Antibody variants against an isomaltosyltransferase

The target was isomaltosyltransferase (ctsY) from Sporosarcina globispora.

Target sequence: VEYEAEFGVQSGVSTNTNHAGYTGTGFVDGFETLGDNVAFDVSVKAAGTYTMKVRYSSGAGNGSRAIYVNNTKVTDLALPQTTSWDTWGTATFSVSLSTGLNTVKVSYDGTSSLGINFDNIAIV

Starting Fv, numbered sequentially along each chain: VH: QVQLQESGPGLVKPSETLSLTCTVSGFSITSYNVHWVRQAPGKGLEWLGVIWHGGQTDYNTPFTSRLTISVDTSKNQFSLKLSSVTAADTAVYYCARQTVNYSYGPFDYWGQGTLVTVSS VL: EIVLTQSPDFQSVTPKEKVTITCRASQSIGSDLHWYQQKPDQSPKLLIKRASQSISGIPSRFSGSGSGTDFTLTINSLEAEDAATYYCHQSYSRPLTFGQGTKLEIK

Co-folded model of the target and the binder:
Amino acid sequence: VEYEAEFGVQSGVSTNTNHAGYTGTGFVDGFETLGDNVAFDVSVKAAGTYTMKVRYSSGAGNGSRAIYVNNTKVTDLALPQTTSWDTWGTATFSVSLSTGLNTVKVSYDGTSSLGINFDNIAIV
Amino acid sequence: QVQLQESGPGLVKPSETLSLTCTVSGFSITSYNVHWVRQAPGKGLEWLGVIWHGGQTDYNTPFTSRLTISVDTSKNQFSLKLSSVTAADTAVYYCARQTVNYSYGPFDYWGQGTLVTVSS
Amino acid sequence: EIVLTQSPDFQSVTPKEKVTITCRASQSIGSDLHWYQQKPDQSPKLLIKRASQSISGIPSRFSGSGSGTDFTLTINSLEAEDAATYYCHQSYSRPLTFGQGTKLEIK
């Protein structure tokens, strides 16, 4: 299941369309201030380990974003440099989710780096 | 205190290469991108290009064959080279910074500018 | 290439008046429009970012509005020091472009 960043709950960030190749109606940029994030309500039928995929662009260098599940930080996800700002990559990691509703955040916190154009997440 | 300072020869002969340096201080070059913008005397502003700290560049289309923008992170310096210049390249040249938090964004600090005259 | 057209090109104004400068983009650019002030023999200075966001250290009399194709810079009570040329700038797509400028002079 894919969750588009521009349809998440945005805090301190904004939707943009100035680079090609995004899914949906845009992507999110503007991760500038600590705590800036996009949050998603992710519902799963069974507790367990899921694969989270983050689709992003990082044209300036190797970036990173913090991932929170239910307000607990679960990783600093590496977002390797893409060959351009019009090229999209996918970063993947395992995430533990509870039965039912989970709040998943992609956040700029004190360990995060660089500007990132954030397109979507997928939970599989 | 954020500062950007352009430097280089003020006079360049036609057909030669214009070469400028932007020396920065008061901020980490890993946290900002640098753009070059020029302004012909009495005219408006023209974007030349950008370099990200990782070395990727984008150039305005008319300049893609003549323009090179580079960075030396150990010296906190950005460089501009514009080859095969003509009188039309006479302008004040600025370097300007943009936070790395955007692919493209506003320019929050500018250098003072340096006039380059192309004349025989 | 996105063309930004400012209006007016030139305006002679009296202190304490409200001044409005417009910028029209040749296609939608969302909120990726920024305003700069340039005084004679000086470099540009950022006044407003992303259409309407304020900049620390810029007097509150400066404000911006608009989205899409039509944008406005407003100076609510002009001061003599505001005599300058004003430029809009889009960062929506390359090449990044500027409006042609609006020169304000004090009567």
């Amino acid at each position: 299941v894919e969750y588009e960043a521009e349809f998440g709950v945005q805090s301190g960030v904004s939707t943009n369309t100035n680079h090609a190749g995004y899914t949906g109606t845009g992507f999110v940029d503007g991760f500038e201030t600590l705590g800036d994030n996009v949050a998603f309500d992710v519902s799963v039928k069974a507790a367990g380990t899921y694969t989270m995929k983050v689709r992003y662009s990082s044209g300036a260098g190797n970036g990173s974003r913090a991932i929170y599940v239910n307000n607990t930080k679960v990783t600093d996800l590496a977002l390797p440099q893409t060959t351009s700002w019009d090229t999209w990559g996918t970063a993947t990691f395992s995430v533990s989710l509870s039965t039912g509703l989970n709040t998943v955040k992609v956040s700029y916190d004190g360990t995060s780096s660089l500007g990132i154009n954030f397109d979507n997440i997928a939970i599989v | 205190q954020v500062q950007l300072q352009e430097s280089g020869p003020g006079l360049v002969k036609p057909s030669e290469t214009l070469s400028l340096t932007c020396t920065v201080s008061g901020f980490s070059i890993t946290s900002y991108n640098v753009h070059w913008v020029r302004q012909a005397p009495g005219k408006g502003l023209e974007w030349l290009g950008v370099i990200w700290h990782g070395g990727q560049t984008d150039y305005n289309t008319p300049f893609t064959s003549r323009l090179t923008i580079s960075v030396d992170t150990s010296k906190n310096q950005f460089s501009l080279k514009l080859s095969s210049v003509t009188a039309a390249d006479t302008a004040v040249y600025y370097c300007a910074r943009q936070t790395v938090n955007y692919s493209y964004g506003p320019f929050d600090y500018w250098g003072q500018g340096t006039l380059v005259t192309v004349s025989s | 290439e996105i063309v930004l057209t400012q209006s007016p090109d030139f305006q002679s104004v009296t202190p304490k008046e409200k001044v409005t400068i417009t910028c029209r983009a040749s296609q939608s650019i969302g909120s990726d429009l920024h305003w700069y002030q340039q005084k004679p023999d000086q470099s540009p200075k950022l006044l407003i970012k992303r259409a309407s966001q304020s900049i620390s250290g810029i007097p509150s009399r400066f404000s911006g509005s608009g989205s899409g194709t039509d944008f406005t810079l407003t100076i609510n009570s002009l001061e003599a020091e505001d005599a300058a040329t004003y430029y809009c700038h889009q960062s929506y797509s390359r090449p990044l472009t500027f409006g042609q400028g609006t020169k304000l002079e004090i009567k």

Every structure and every verdict on binding here came from a prediction, not a measurement.

The first candidate made VH N33E + VH Y102K + VL R50T in the starting design. VH Asn33 had no steady partner, VH Tyr102 lay against target Asp29 and Gly30, and VL Arg50 hydrogen-bonded to target Ser14. In predicted binding, this was a step backward. No reliable pose emerged, so the contacts could not show which mutation was responsible.

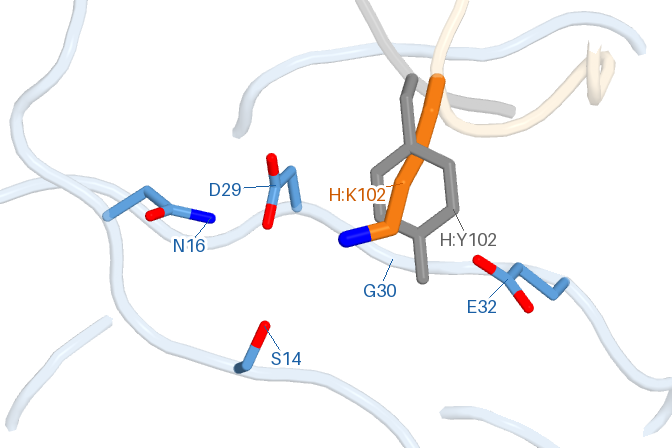
VH Y102K with target Ser14, Asn16, Asp29, Gly30 and Glu32, showing the old side chain in gray, the new in orange and target residues in blue. Throughout, dashed lines are the polar contacts of just the one model drawn; the text counts only contacts that most of the models share.

The next candidate was VH Y102K + VH S103M + VL R94N. Besides the tyrosine, it replaced VH Ser103, which hydrogen-bonded to target His19 and touched Trp85, and VL Arg94, which paired with target Asp86. According to the model, binding was about unchanged, and the start remained the working design. The Fv sat differently, with VH Lys102 forming a salt bridge to target Asp29, hydrogen-bonding to Asn117 and lying against His19 and Trp85. The other two new residues made no lasting contact, so the lysine may have offset their losses.

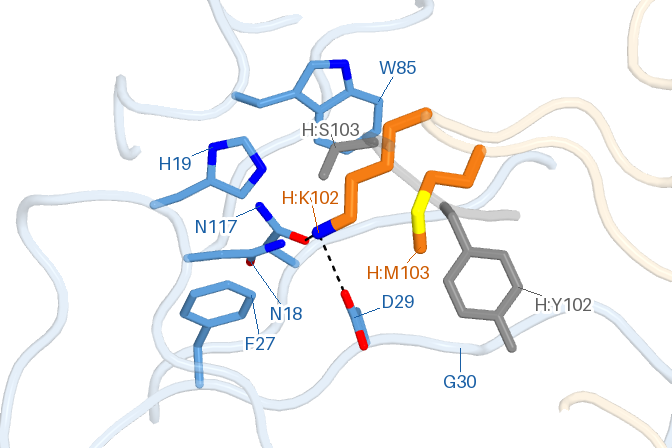
VH Y102K + VH S103M with target His19, Asp29, Trp85 and Asn117.

In VH N33E + VH W52L + VH G54F, the main contact at stake was that of VH Trp52 with target Ala60 and Trp85; VH Gly54 only grazed that alanine. Predicted binding was far lower, and the Fv could not be placed with confidence. Losing the broad indole surface was a plausible cause, though the mutations were not separated.

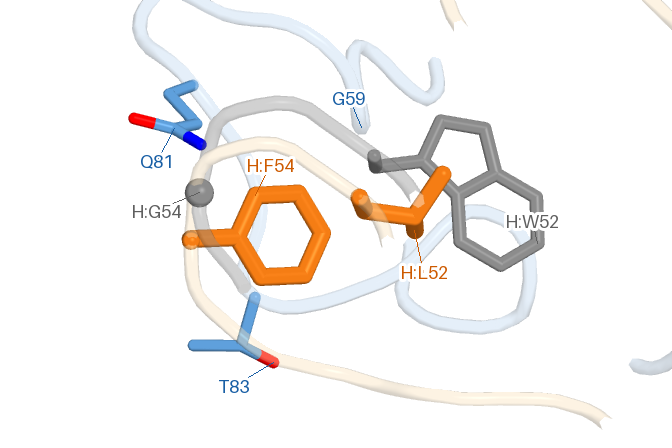
VH G54F + VH W52L with target Gly59, Gln81 and Thr83, the old binder laid onto the new pose.

VH N33D + VH T99W + VH N101G changed two residues without steady contacts, along with VH Asn101, which touched target Phe31 and Glu32 and hydrogen-bonded to the Phe31 backbone. When modelled, the combination helped binding greatly, and it became the working design. VH Trp99 hydrogen-bonded to target Glu32, VH Gly101 made a main-chain hydrogen bond with target Gly30, and VH Asp33 brushed target Ala60. VH His53 also settled against target Ala60 and Gly61, and VH Tyr102 against target Glu32. Glycine may have let CDR-H3 approach more closely, but the credit belonged to the set.

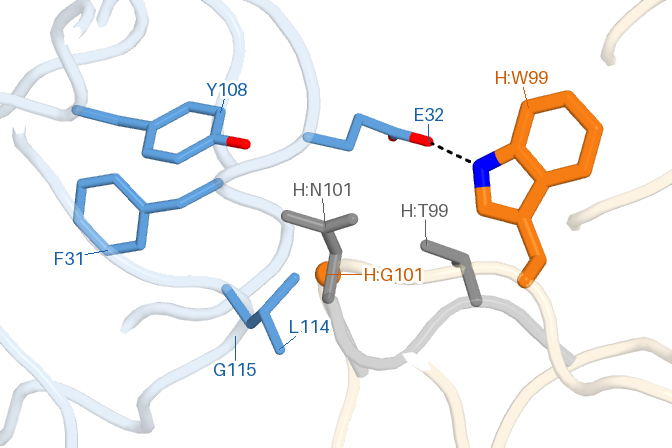
VH N101G + VH T99W with target Phe31, Glu32, Tyr108, Leu114 and Gly115.

VL R50H replaced the CDR-L2 arginine that hydrogen-bonded to target Ser14. For predicted binding it was neither a gain nor a loss, and it was not kept. The histidine found no steady partner, and VH His53 lost target Gly61, while VH Gln56 bonded to the backbone of target Gly59 and Thr82 and VH Trp99 gained packing against target Glu32. The Ser14 bond appeared dispensable, or easily compensated.

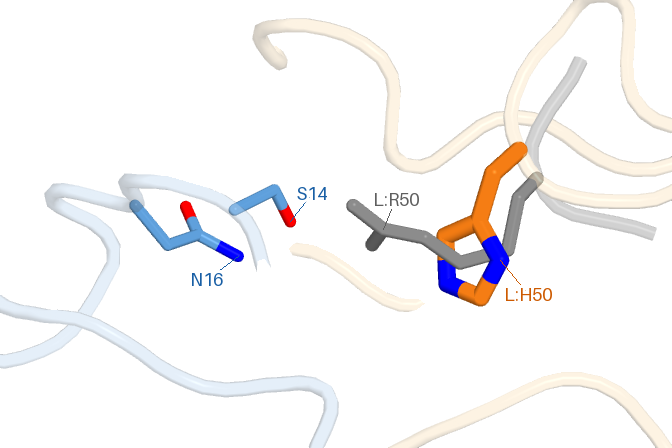
VL R50H with target Ser14 and Asn16.

VH W52M changed only the CDR-H2 tryptophan resting on target Ala60 and Trp85. In the model, it sharply decreased binding and left no dependable pose. A flexible methionine, though hydrophobic, probably could not reproduce the packing of a rigid, flat ring.

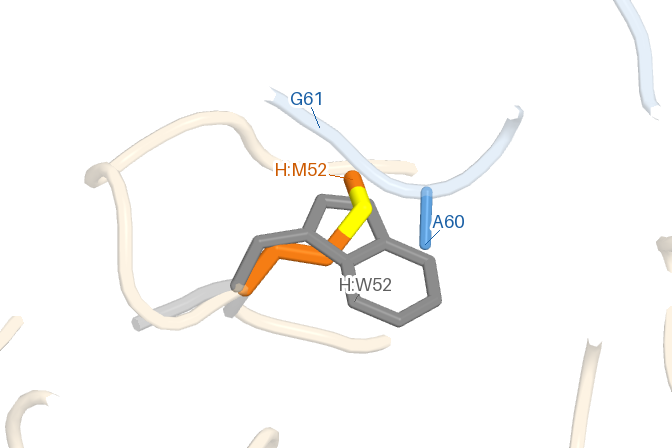
VH W52M with target Ala60 and Gly61, the old binder superimposed on the new pose.

VL Q53K + VL Y92L replaced a glutamine that just reached target Glu32 and a tyrosine that lay against target Asn18 and bonded to it through the main chain. Computed binding was much lower. VL Leu92 kept both interactions, VL Lys53 had no steady partner, and VL Asp32 lost its hydrogen bond to target Asn16. These modest changes did not fully explain so large a drop.

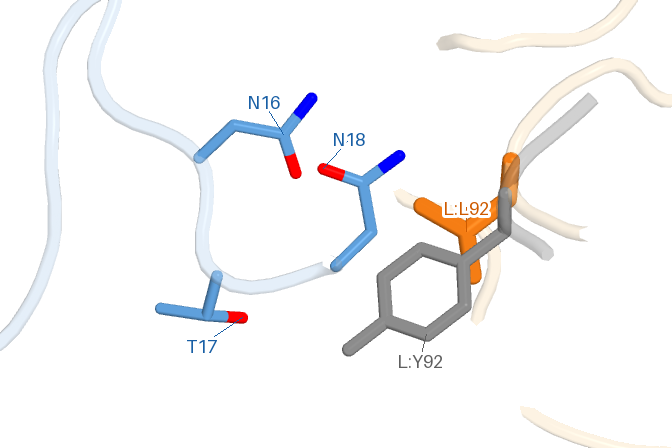
VL Y92L with target Asn16, Thr17 and Asn18.

VH H53T + VH G54S altered CDR-H2, where the histidine touched target Ala60 and Gly61 and the glycine shared a backbone hydrogen bond with Ala60. The pair was predicted to help binding and joined the working design. Both new residues bonded to the Ala60 backbone through main chain and side chain. VH Thr53 also touched target Leu114, which VH Val100 released, and VH Ser54 and Gln56 bonded to target Gln81. Small hydroxyl-bearing residues seemed well matched to the exposed backbone of this target loop.

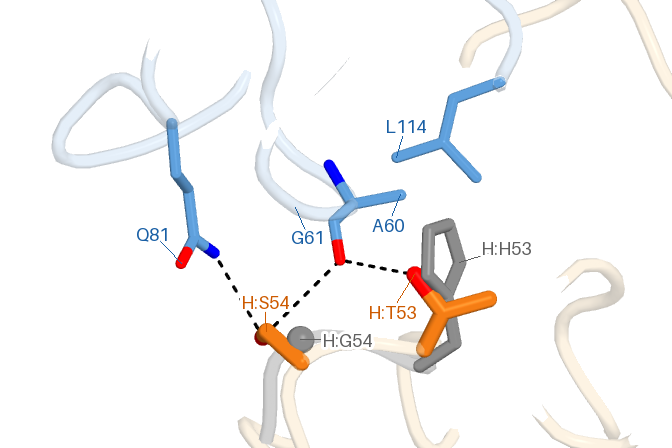
VH H53T + VH G54S with target Ala60, Gly61, Gln81 and Leu114.

VH V100D replaced the CDR-H3 valine lying against target Glu32. In terms of predicted binding, it was a setback. The aspartate hydrogen-bonded to the backbone of target Gly115 and VL Tyr92 gained a bond to target Thr17, but VH Ser54 lost its side-chain bond to target Ala60. Placing a carboxylate near the acidic Glu32 probably cost more than the new bonds returned.

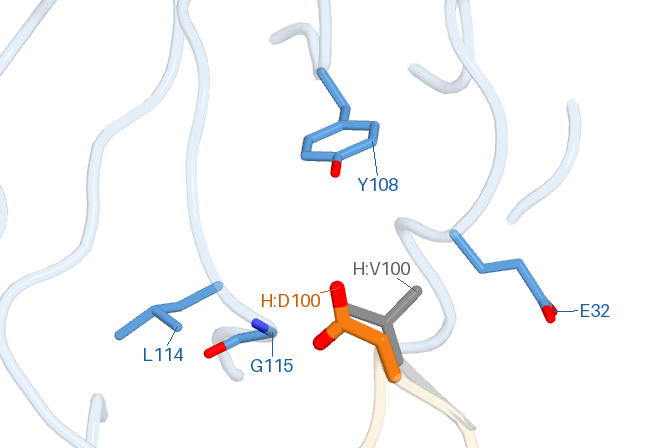
VH V100D with target Glu32, Tyr108, Leu114 and Gly115.

VH S103F exchanged the serine that bonded to target His19 and nestled against it and Trp85. The model indicated a large decrease in binding and gave no trustworthy pose. There was probably too little room for a ring; methionine had been tolerated here only with other mutations and a different pose.

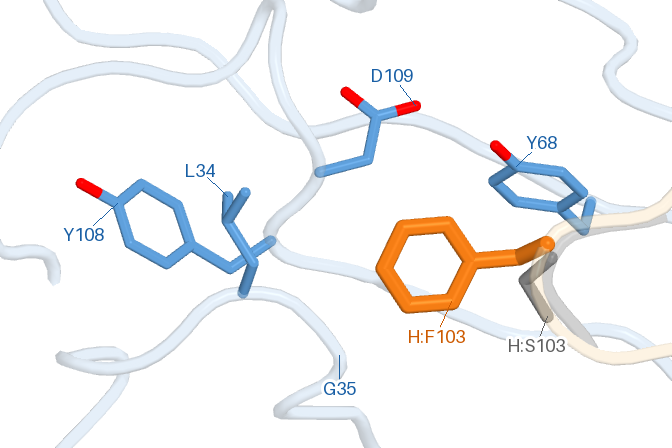
VH S103F with target Leu34, Gly35, Tyr68, Tyr108 and Asp109, the old binder laid onto the new pose.

VH V100F returned to the valine beside target Glu32. Predicted binding was higher, and the mutation was carried forward. The phenylalanine kept that contact and reached target Tyr108 and Leu114, while VH Tyr104 came against target His19. A nonpolar side chain larger than valine appeared to suit this partly hydrophobic patch.

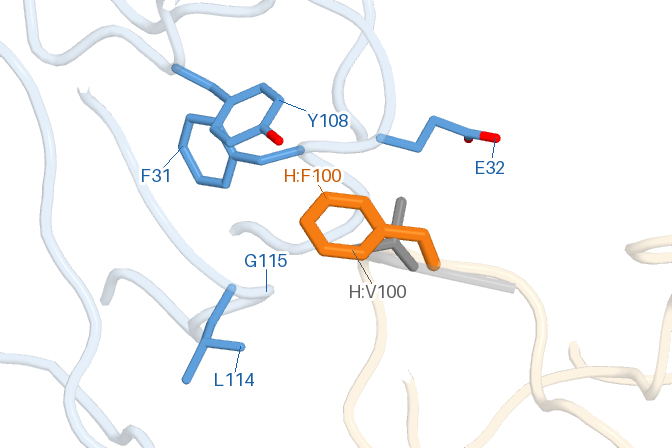
VH V100F with target Phe31, Glu32, Tyr108, Leu114 and Gly115.

VL Y92D + VL R94G changed CDR-L3, where the tyrosine packed and hydrogen-bonded along target Thr17 and Asn18 and the arginine formed a salt bridge with target Asp86. When modelled, the pair hurt binding slightly. VL Asp92 kept only the main-chain bond to target Asn18, VL Gly94 made no steady contact, and VH Tyr104 left target His19. The small penalty suggested that the two side chains played a supporting role.

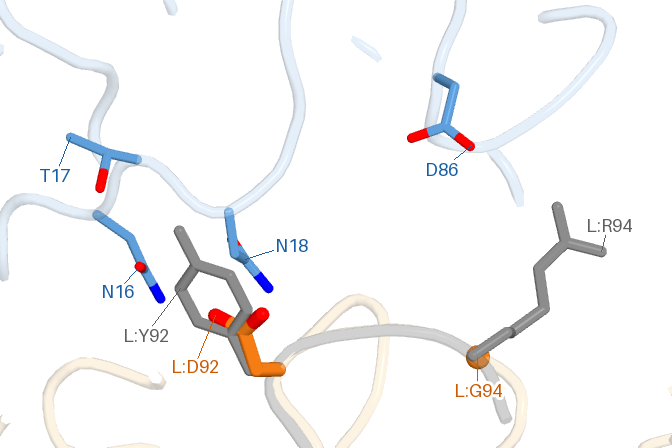
VL Y92D + VL R94G with target Asn16, Thr17, Asn18 and Asp86.

VH W52I + VL K49Y + VL R94H replaced the tryptophan on target Ala60 and Trp85, a framework lysine paired with target Glu32, and the arginine paired with target Asp86. In predicted binding it fell far behind the working design, with no convincing pose. Given VH W52M, losing the tryptophan might have sufficed, though the two salt bridges could also have mattered.

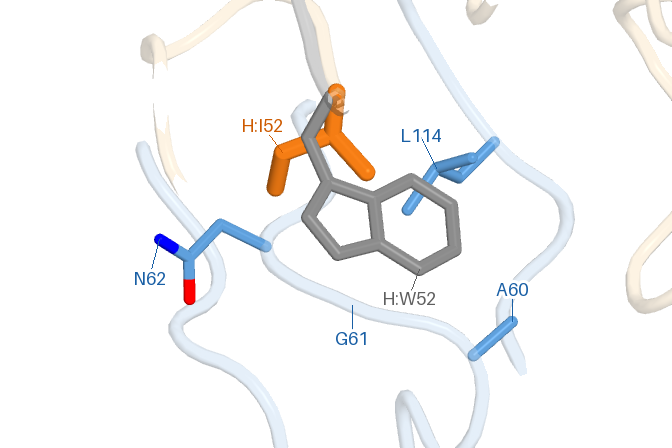
VH W52I with target Ala60, Gly61, Asn62 and Leu114, the old binder superimposed on the new pose.

VH F100I replaced the ring spanning target Glu32, Tyr108 and Leu114. According to the model, binding was essentially unaffected, and phenylalanine stayed. Isoleucine touched only Glu32, as valine had, and VL Tyr92 gained a hydrogen bond to target Thr17. The ring therefore seemed optional, and the contacts at this position did not explain why isoleucine matched it.

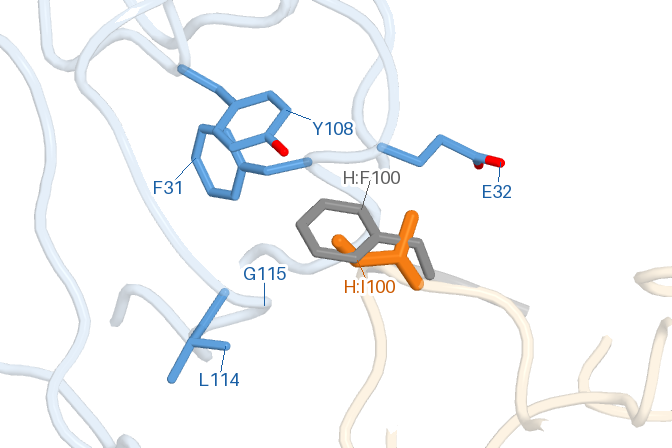
VH F100I with target Phe31, Glu32, Tyr108, Leu114 and Gly115.

The best design overall carried N33D + H53T + G54S + T99W + V100F + N101G, all in VH. Its interface was confidently modelled, and its predicted binding was far better than that of the start.

Final sequence: VH: QVQLQESGPGLVKPSETLSLTCTVSGFSITSYDVHWVRQAPGKGLEWLGVIWTSGQTDYNTPFTSRLTISVDTSKNQFSLKLSSVTAADTAVYYCARQWFGYSYGPFDYWGQGTLVTVSS VL: EIVLTQSPDFQSVTPKEKVTITCRASQSIGSDLHWYQQKPDQSPKLLIKRASQSISGIPSRFSGSGSGTDFTLTINSLEAEDAATYYCHQSYSRPLTFGQGTKLEIK

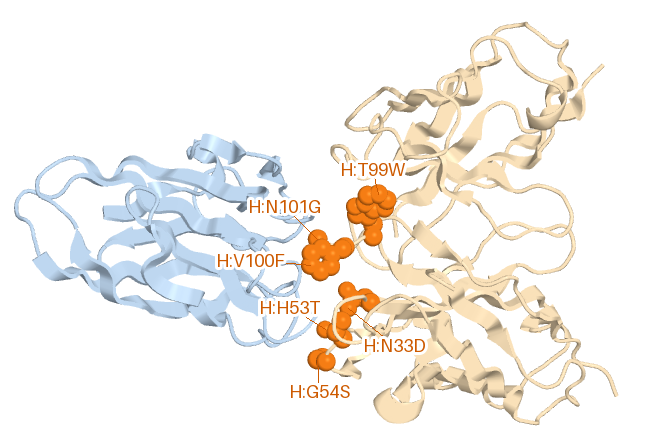
The whole final complex, with the target in pale blue, the binder in pale orange and side chains that differ from the start as orange spheres.

Against this target, the predictions favor tryptophan at VH 52 on target Ala60 and Trp85, followed by small hydroxyl residues at VH 53 and 54 that bond to the Ala60 backbone. In CDR-H3 they favor a sizeable nonpolar residue at VH 100 and serine at VH 103 against target His19. VH Trp99 and Gly101, bonding to target Glu32 and Gly30, are favored as a set with VH Asp33. On the light chain they support keeping the contacts of VL Asp32 and Tyr92 with target Asn16 to Asn18, and the salt bridges of VL Lys49 and Arg94, although none was tested alone; VL 50 tolerates histidine. They disfavor an aliphatic or methionine replacement for VH Trp52, an acid at VH 100, a bulky ring at VH 103, and the pairing VL Q53K + VL Y92L.